# Designing a minibinder for a Maf family protein

Our target is a Maf family protein from uncultured Kiloniella sp.

Target sequence: SFVIGADQMLNCNGVWFDKPTDLDHAVAHLKALSGKTHQLECSVCVVKNGERLWHHNETASLTMRDLDNDFIMSYLNALGDEALSSVGAYQLEGIGAQLFHKIQGDYFTILGLPLLPLLTFFRHNRILA

Starting binder: RPRVRPYNPSSPAFRLLAPILATVGPLDDDEDDDEDEELVREADDYLRESGFRRNRSFIVLDL

The predicted pose of the binder on its target:
């Protein structure tokens, strides 16, 4: 069996953020990230039958607009519980794109997985064509 | 027979990989079991040793 392990962590000015636990927590996260640049640090690894075969780490940098409280509340009301599924309380592929002034890094890595390097590994190991 | 099992089906990792892995074998939505815990232990250790221990997710791929 192959096992793929992955993690995504958010750091803003030395502070690590977890997934928000409720919508009030999501509000606090967006207030804390507002107007700042944060990093998404991602890792993916592959193990086969207890043997470590491969790993890859990748970082993206995202600069958030200045967000006022009314905007944050409207945004989270529109997103709903999906805000709790991701670090930073946003989904870039959805309405979350509107939060940002600048994005530097791979799209899939921001979404939660360094997908392209992983697919390259899969092809090298004949898991995919 | 190929089989793909997520530890967390709602994880971004599974959501991004699932359509691609579906071309390899059937997706299995069953909950984790004791056998899967042993299978993922080394991958979990690998992530943790690299400093990644906050939002870990795993996918088991039997080919």
């Amino acid at each position: 069996s192959f096992v793929i392990g992955a993690d995504q962590m958010l750091n803003c000015n030395g502070v690590w953020f977890d997934k928000p636990t409720d919508l009030d927590h999501a509000v606090a996260h967006l207030k804390a990230l507002s107007g700042k640049t944060h990093q998404l640090e991602c890792s993916v690894c592959v193990v086969k039958n207890g043997e470590r075969l491969w790993h890859h780490n990748e970082t993206a940098s995202l600069t958030m607009r200045d967000l006022d409280n009314d905007f944050i509340m409207s945004y989270l009301n529109a997103l709903g519980d999906e805000a709790l599924s991701s670090v930073g309380a946003y989904q870039l592929e959805g309405i979350g794109a509107q939060l940002f002034h600048k994005i530097q890094g791979d799209y899939f890595t921001i979404l939660g997985l360094p997908l392209l390097p992983l697919l390259t590994f899969f092809r090298h190991n004949r898991i995919l064509a | 027979r190929p089989r793909v099992r997520p530890y967390n089906p709602s994880s971004p990792a599974f959501r991004l990989l699932a359509p691609i892995l579906a071309t390899v074998g059937p997706l299995d939505d069953d909950e984790d079991d004791d056998e899967d815990e042993e299978l993922v232990r080394e991958a979990d250790d690998y992530l943790r040793e690299s400093g990644f221990r906050r939002n870990r997710s795993f996918i088991v791929l039997d080919l």

Every structure and binding effect we discuss is computed, not measured.

## Arg54Asp and Leu61Phe

The starting binder is our template, the design we mutate and compare against. Its loop residue Arg54 touches target Met9 and Trp16 and forms a salt bridge with Asp18, while its strand residue Leu61 pairs backbones with target Phe2.

This variant is predicted to impair binding greatly. Phe61 adds hydrophobic contacts, but Asp54 puts a negative charge beside target Asp18, and that repulsion probably outweighs them.

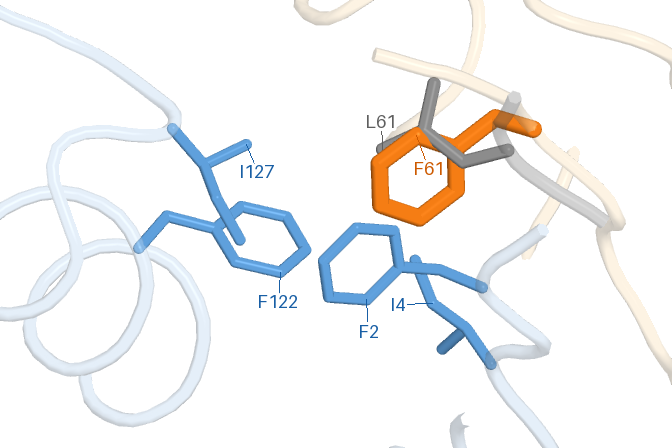
Leu61Phe beside target Phe2, Ile4, Phe122 and Ile127, with the old side chain gray, the new one orange and target residues blue. Here and below, any dashes link polar atoms that lie close in one sampled model; some don't hold up in repeat predictions, and the text doesn't count them.

## Leu17Phe and Leu39Trp

Leu17, in the binder's first helix, rests on target Leu113, Leu115 and Leu118. Leu39, in the second, grazes target Ser1 and Val3.

Together, the mutations are predicted to impair binding severely. Phe17 reaches additional hydrophobic residues and Trp39 settles against target Ser1 and Val3, so the contacts alone don't explain the loss.

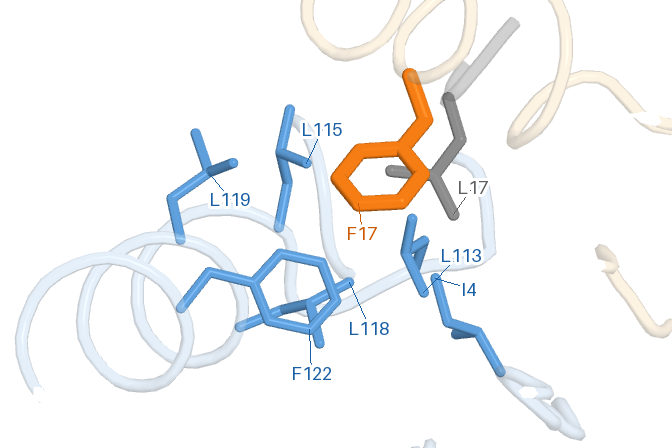
Leu17Phe among target Ile4, Leu113, Leu115, Leu118, Leu119 and Phe122.

## Glu42Lys and Arg54Thr

Both original residues form salt bridges: Glu42, in the second helix, with target Arg52, and Arg54 with target Asp18.

We get a prediction of impaired binding. Lys42 touches only target Gly50, and Thr54 keeps its backbone hydrogen bond to target Asp7. Both salt bridges disappear, which is the likely cost.

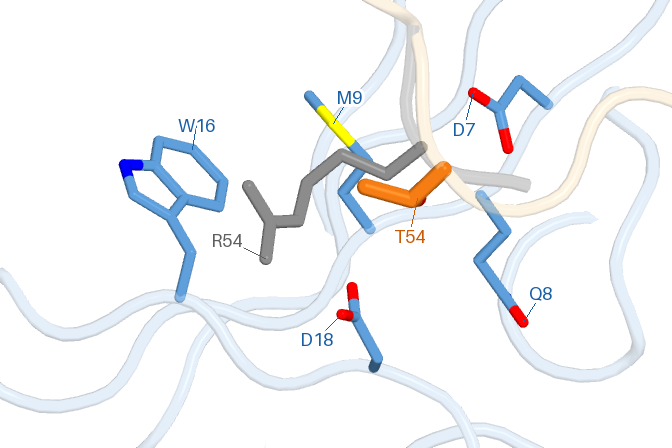
Arg54Thr near target Asp7, Met9, Trp16 and Asp18.

## Val40Trp and Leu47Ile

Along the second helix, Val40 touches target Val3, and Leu47 lies across target Gly5, Ala6, Ser43 and Cys45.

The pair is predicted to impair binding sharply. Trp40 hardly reaches target Val3, while Ile47 trades target Ala6 and Ser43 for Asp7. Perhaps neither a large ring nor an early-branching side chain sits well on these target strands.

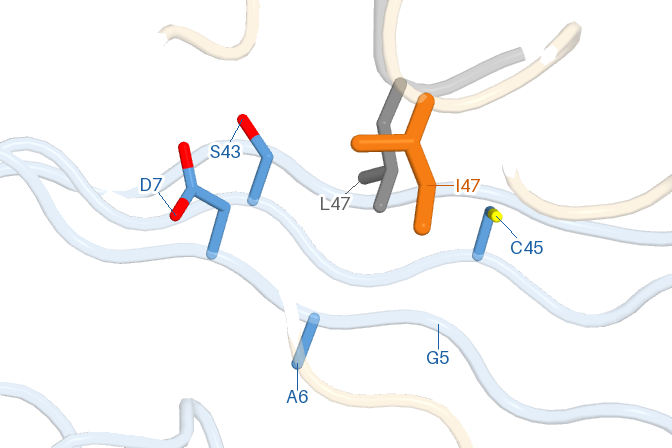
Leu47Ile with target Gly5, Ala6, Asp7, Ser43 and Cys45.

## Leu16Val and Asn55Tyr

Leu16, in the first helix, contacts target Leu111 and Leu113. Asn55, in the loop, hydrogen-bonds to target Asp7 and the backbone of Gln8.

Binding is predicted to be greatly impaired. Val16 shifts to target Phe108 and Leu115, and Tyr55 leaves target Gln8 for Lys19 and Val87. These new partners may be poor substitutes.

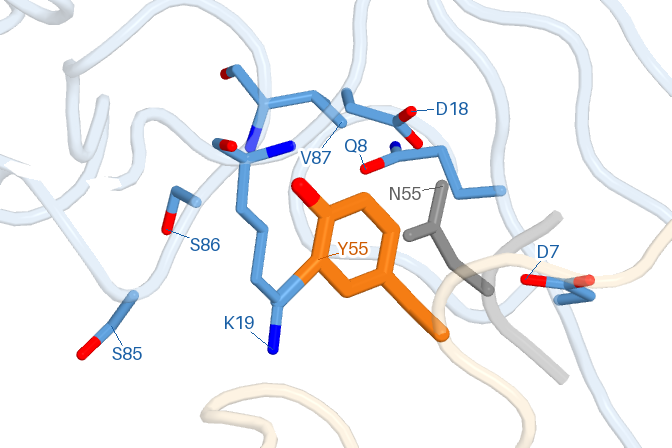
Asn55Tyr near target Asp7, Gln8, Lys19 and Val87.

## Glu42Ala and Phe58Trp

We return to Glu42, the partner of target Arg52, and also change Phe58, a strand residue lying over target Gly5.

This variant is predicted to impair binding. Ala42 still touches target Val47 and Gly50 but cannot form the salt bridge, and Trp58 moves to target Val3. Either change could be responsible.

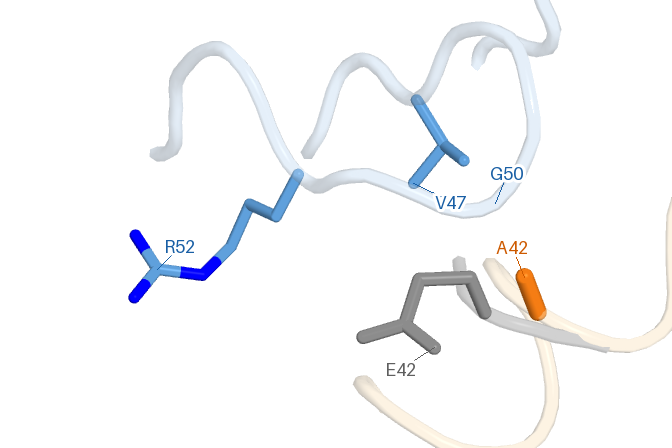
Glu42Ala beside target Val47, Gly50 and Arg52.

## Leu17Tyr and Leu47Ser

Now take one leucine from each helix: Leu17 on the target's leucine patch, and Leu47 on the target strands around Gly5 and Cys45.

The mutations are predicted to impair binding severely. No reliable bound arrangement emerges, so we cannot describe new contacts. Burying hydroxyl groups where leucines sat is plausibly costly.

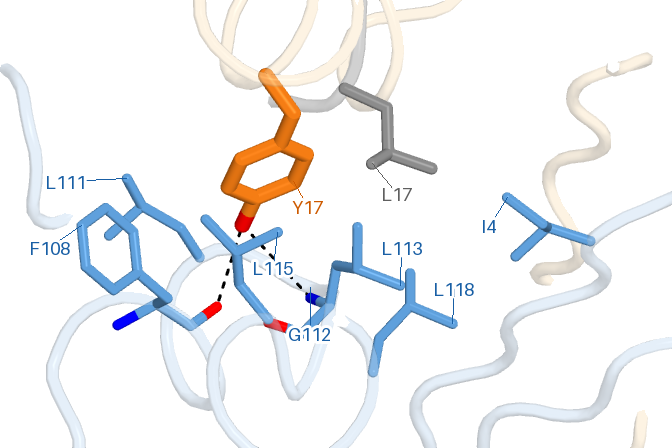
Leu17Tyr with target residues including Leu113, Leu115 and Leu118.

## Ile59Tyr and Leu61Trp

In the binder's strand, Ile59 and Leu61 pair backbones with target Ile4 and Phe2, respectively.

Making both aromatic is predicted to impair binding. The pairing survives, and Trp61 reaches target Phe122, Ile127 and Leu128. But binder Ile20 loses target Leu128 and binder Leu17 loses target Leu115, suggesting that the bulk disturbs the first helix.

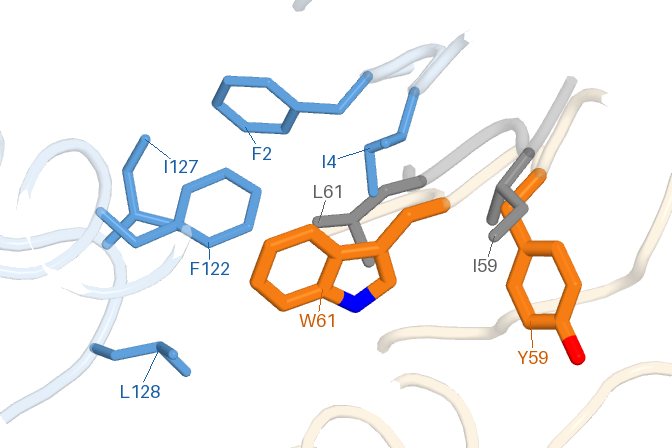
Ile59Tyr and Leu61Trp with target Phe2, Ile4, Phe122, Ile127 and Leu128.

## Leu39Met and Asn55Ser

Leu39 only brushes target Ser1 and Val3, whereas Asn55 hydrogen-bonds to target Asp7 and Gln8.

Here the prediction is impaired binding. Met39 makes fuller contact with the same neighbors, but Ser55 loses the bond to target Gln8, perhaps because serine is too short. Binder Arg54 also leaves target Trp16.

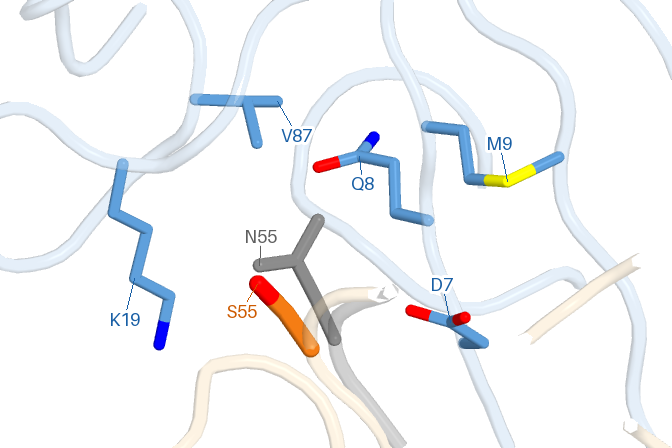
Asn55Ser near target Asp7, Gln8 and Met9.

## Ala43Gly and Val60Ile

Ala43, in the second helix, nestles against target Val3 and Val47. Val60, in the strand, skims the target's first three residues.

This combination is predicted to impair binding. Ile60 stays peripheral, and Gly43 makes only faint contact. Glycine removes a methyl group and tends to destabilize helices, making it the likelier cause.

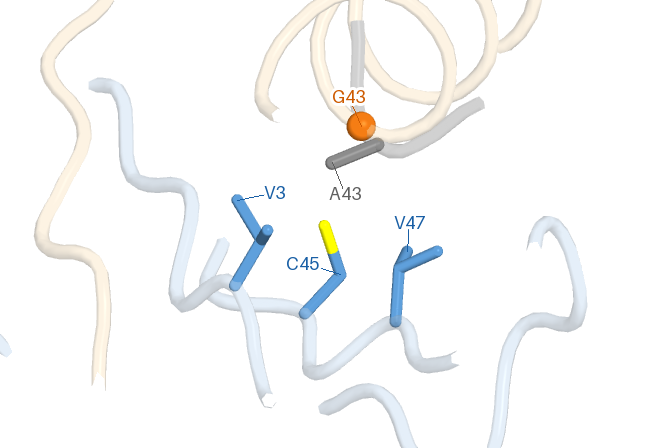
Ala43Gly beside target Val3, Cys45 and Val47.

## Leu21Tyr and Glu49Asp

Leu21, in the first helix, lightly touches target Phe122. Glu49, in the second, forms another salt bridge with target Arg52.

The variant is predicted to impair binding greatly. Tyr21 engages target Phe122 and Leu128, but binder Leu17 loses target Leu113 and Leu115. Asp49 has no lasting contact: it keeps the charge but apparently lacks the reach.

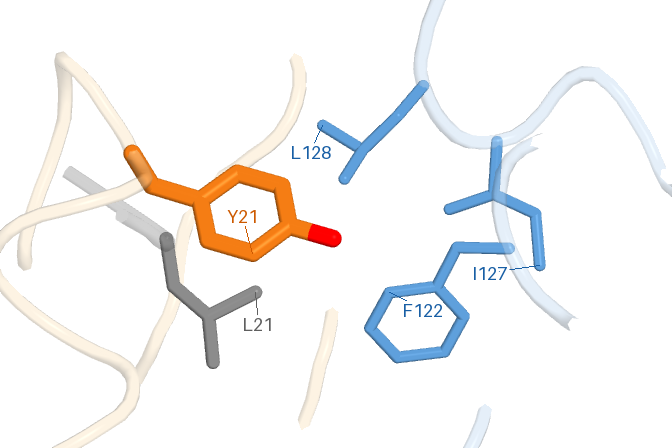
Leu21Tyr beside target Phe122, Ile127 and Leu128.

## Phe52Met and Asn55Pro

In the binder's loop, Phe52 sits among target Asp7, Met9, Glu41, Cys42, Ser43 and Asn57, while Asn55 bonds to target Asp7 and Gln8.

Binding is predicted to be severely impaired. Met52 retains only target Asp7 and Ser43. Pro55, lacking a backbone NH, loses both bonds, and binder Arg53 loses its bond to target Asp7. The loop probably no longer fits closely.

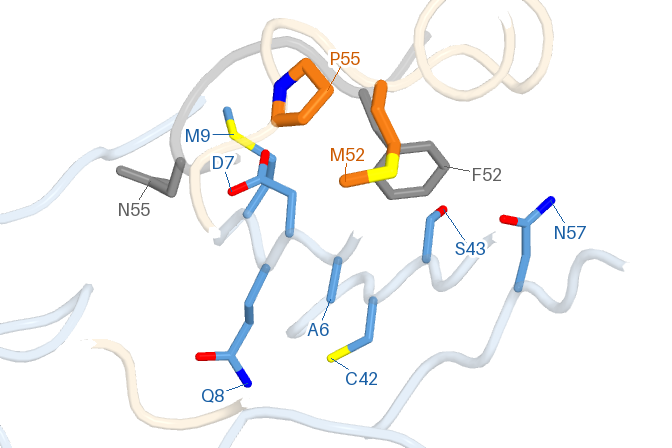
Phe52Met and Asn55Pro near target Asp7, Gln8, Met9, Cys42, Ser43 and Asn57.

## Arg15Gln and Leu17Phe

In the first helix, Arg15 forms a salt bridge with target Glu93, and Leu17 meets the target's leucine patch.

These mutations are predicted to impair binding. Phe17 again adds target Ile4, Leu119 and Phe122, but neutral Gln15 finds no stable partner. The lost bridge may matter, or the ring may crowd the patch.

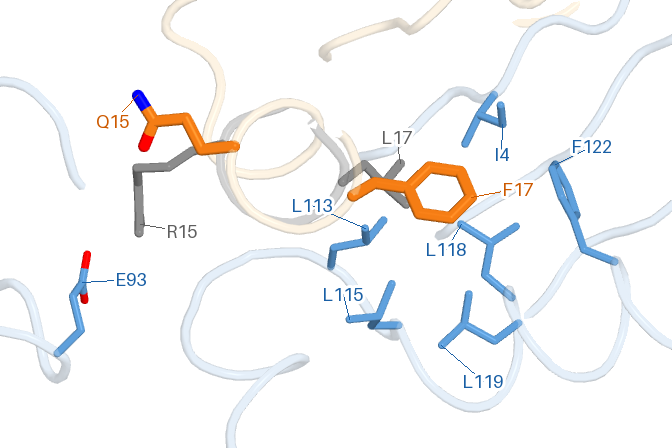
Arg15Gln and Leu17Phe with target Glu93, Leu113, Leu115, Leu118 and Phe122.

## Leu27Ile and Tyr46Phe

Leu27 lies in a binder loop with no lasting target contact. Tyr46, in the second helix, leans on target Cys45, Arg52 and His55.

This variant is predicted to improve binding, and both mutations enter the template. Ile27 remains unengaged, Phe46 keeps the same partners, and binder Leu61 now rests against target Phe2 and Ile4. Removing the hydroxyl may make the ring easier to bury, though the contacts don't settle the cause.

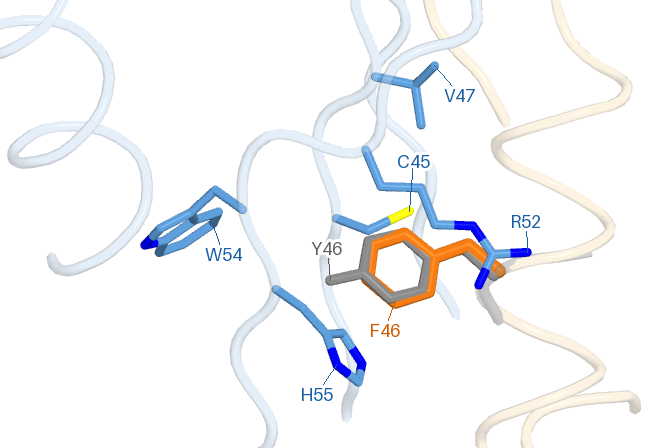
Tyr46Phe among target Cys45, Val47, Arg52, Trp54 and His55.

## Ile20Asp and Leu39Ser

In this template, Ile20 of the first helix contacts target Leu115, Leu119 and Leu128, while Leu39 grazes target Val3.

The pair is predicted to impair binding. Ser39 gains hydrogen bonds to the backbone of target Asn49 and Gly50, but Asp20 loses the leucines. A carboxylate is probably unsuited to that oily surface.

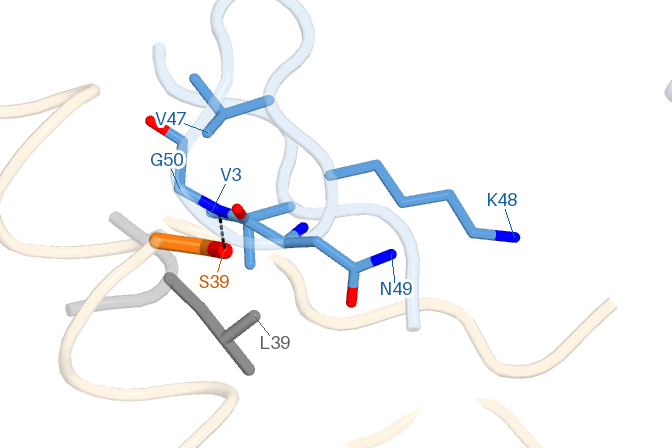
Leu39Ser near target Val3, Val47, Asn49 and Gly50, with the old binder superimposed on the new pose.

## Pro12Val and Phe52Ile

Pro12, in the first helix, brushes target Leu111 and Gly112. Phe52 occupies its site around target Met9 and Ser43.

We see a prediction of greatly impaired binding. Val12 settles on target Leu111, but Ile52 exchanges all the ring's partners for target Trp16. A short, branched side chain seems unable to fill that site.

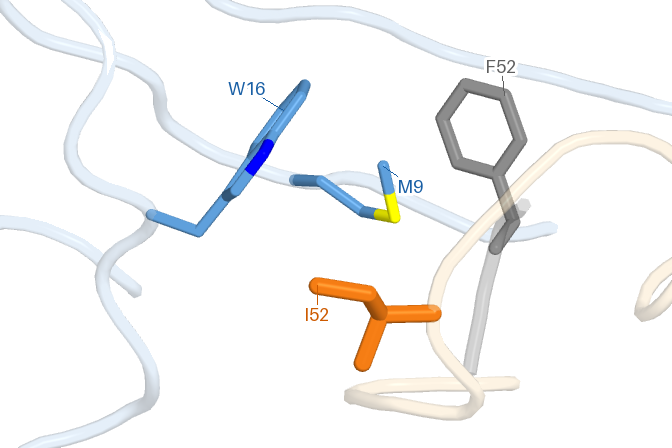
Phe52Ile near target Met9 and Trp16, with the old binder superimposed on the new pose.

## Phe14Met and Phe52Met

Phe14, in the first helix, has no consistent target partner, while Phe52 reaches from target Asp7 and Met9 across to Glu41 and Asn57.

The two methionines are predicted to impair binding sharply. Met14 gains target Leu113, but Met52 loses target Glu41 and Asn57. A flexible chain again appears a poor replacement for the flat ring, although position 52 never changes alone.

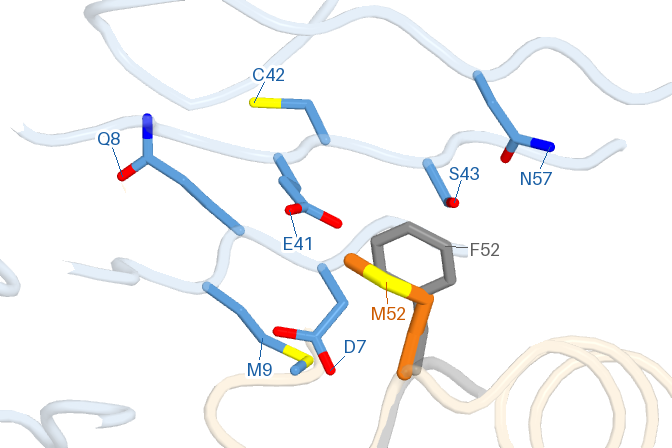
Phe52Met among target Asp7, Met9, Glu41, Cys42, Ser43 and Asn57.

## Val24Ile and Val60Ile

Val24, in the first helix, just reaches target Ile127 and Leu128, and Val60 skims target Ser1, Phe2 and Val3.

Together they are predicted to improve binding, so the template takes both mutations. Ile24 now rests on target Leu128, while Ile60 remains peripheral. The extra carbon at position 24 plausibly extends the hydrophobic contact, but no variant isolates it.

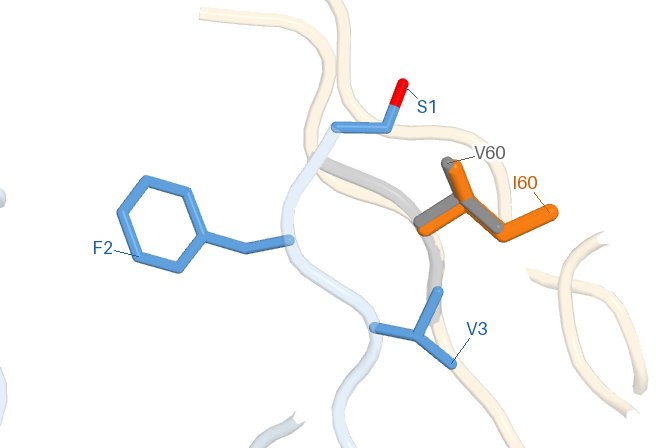
Val60Ile beside target Ser1, Phe2 and Val3.

## Val24Ile, Leu27Ile, Tyr46Phe and Val60Ile together

Our best design carries these four conservative mutations. It is predicted to improve binding greatly over the start, and its interface is modelled with confidence.

Final binder: RPRVRPYNPSSPAFRLLAPILATIGPIDDDEDDDEDEELVREADDFLRESGFRRNRSFIILDL

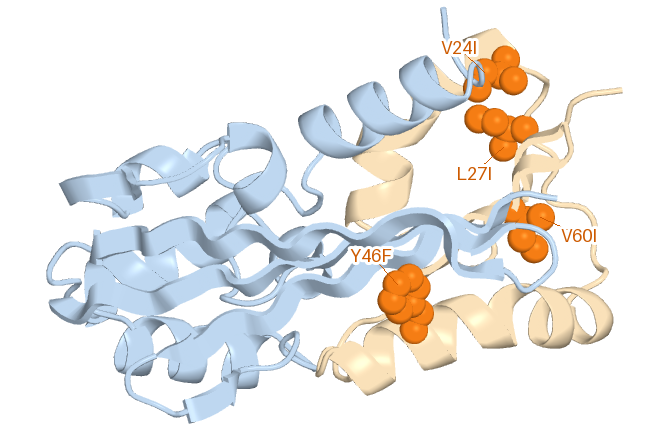
The whole final complex, with the target pale blue, the binder pale orange and the mutated side chains as orange spheres.

So what does this target want? Because mutations come in pairs, our reading of each position is an inference.

On the binder's first helix, the predictions favor aliphatic side chains, Leu16, Leu17, Ile20 and Ile24, against the target's leucine-rich surface. On the second, they favor compact Val40 and Ala43, with Phe46 and Leu47 lying on the target's strands.

In the binder's loop, they favor the Phe52 ring and an Asn55 that bonds to target Gln8. Binder Ser57, Ile59 and Leu61 then pair backbones with the target's first strand. Charges should be complementary and long enough to reach: binder Arg15 for target Glu93, binder Glu42 and Glu49 for target Arg52, and binder Arg54 for target Asp18.

The predictions disfavor breaking those salt bridges, putting polar groups on hydrophobic patches, and replacing aliphatic interface residues with bulky aromatics, even when the rings add contacts.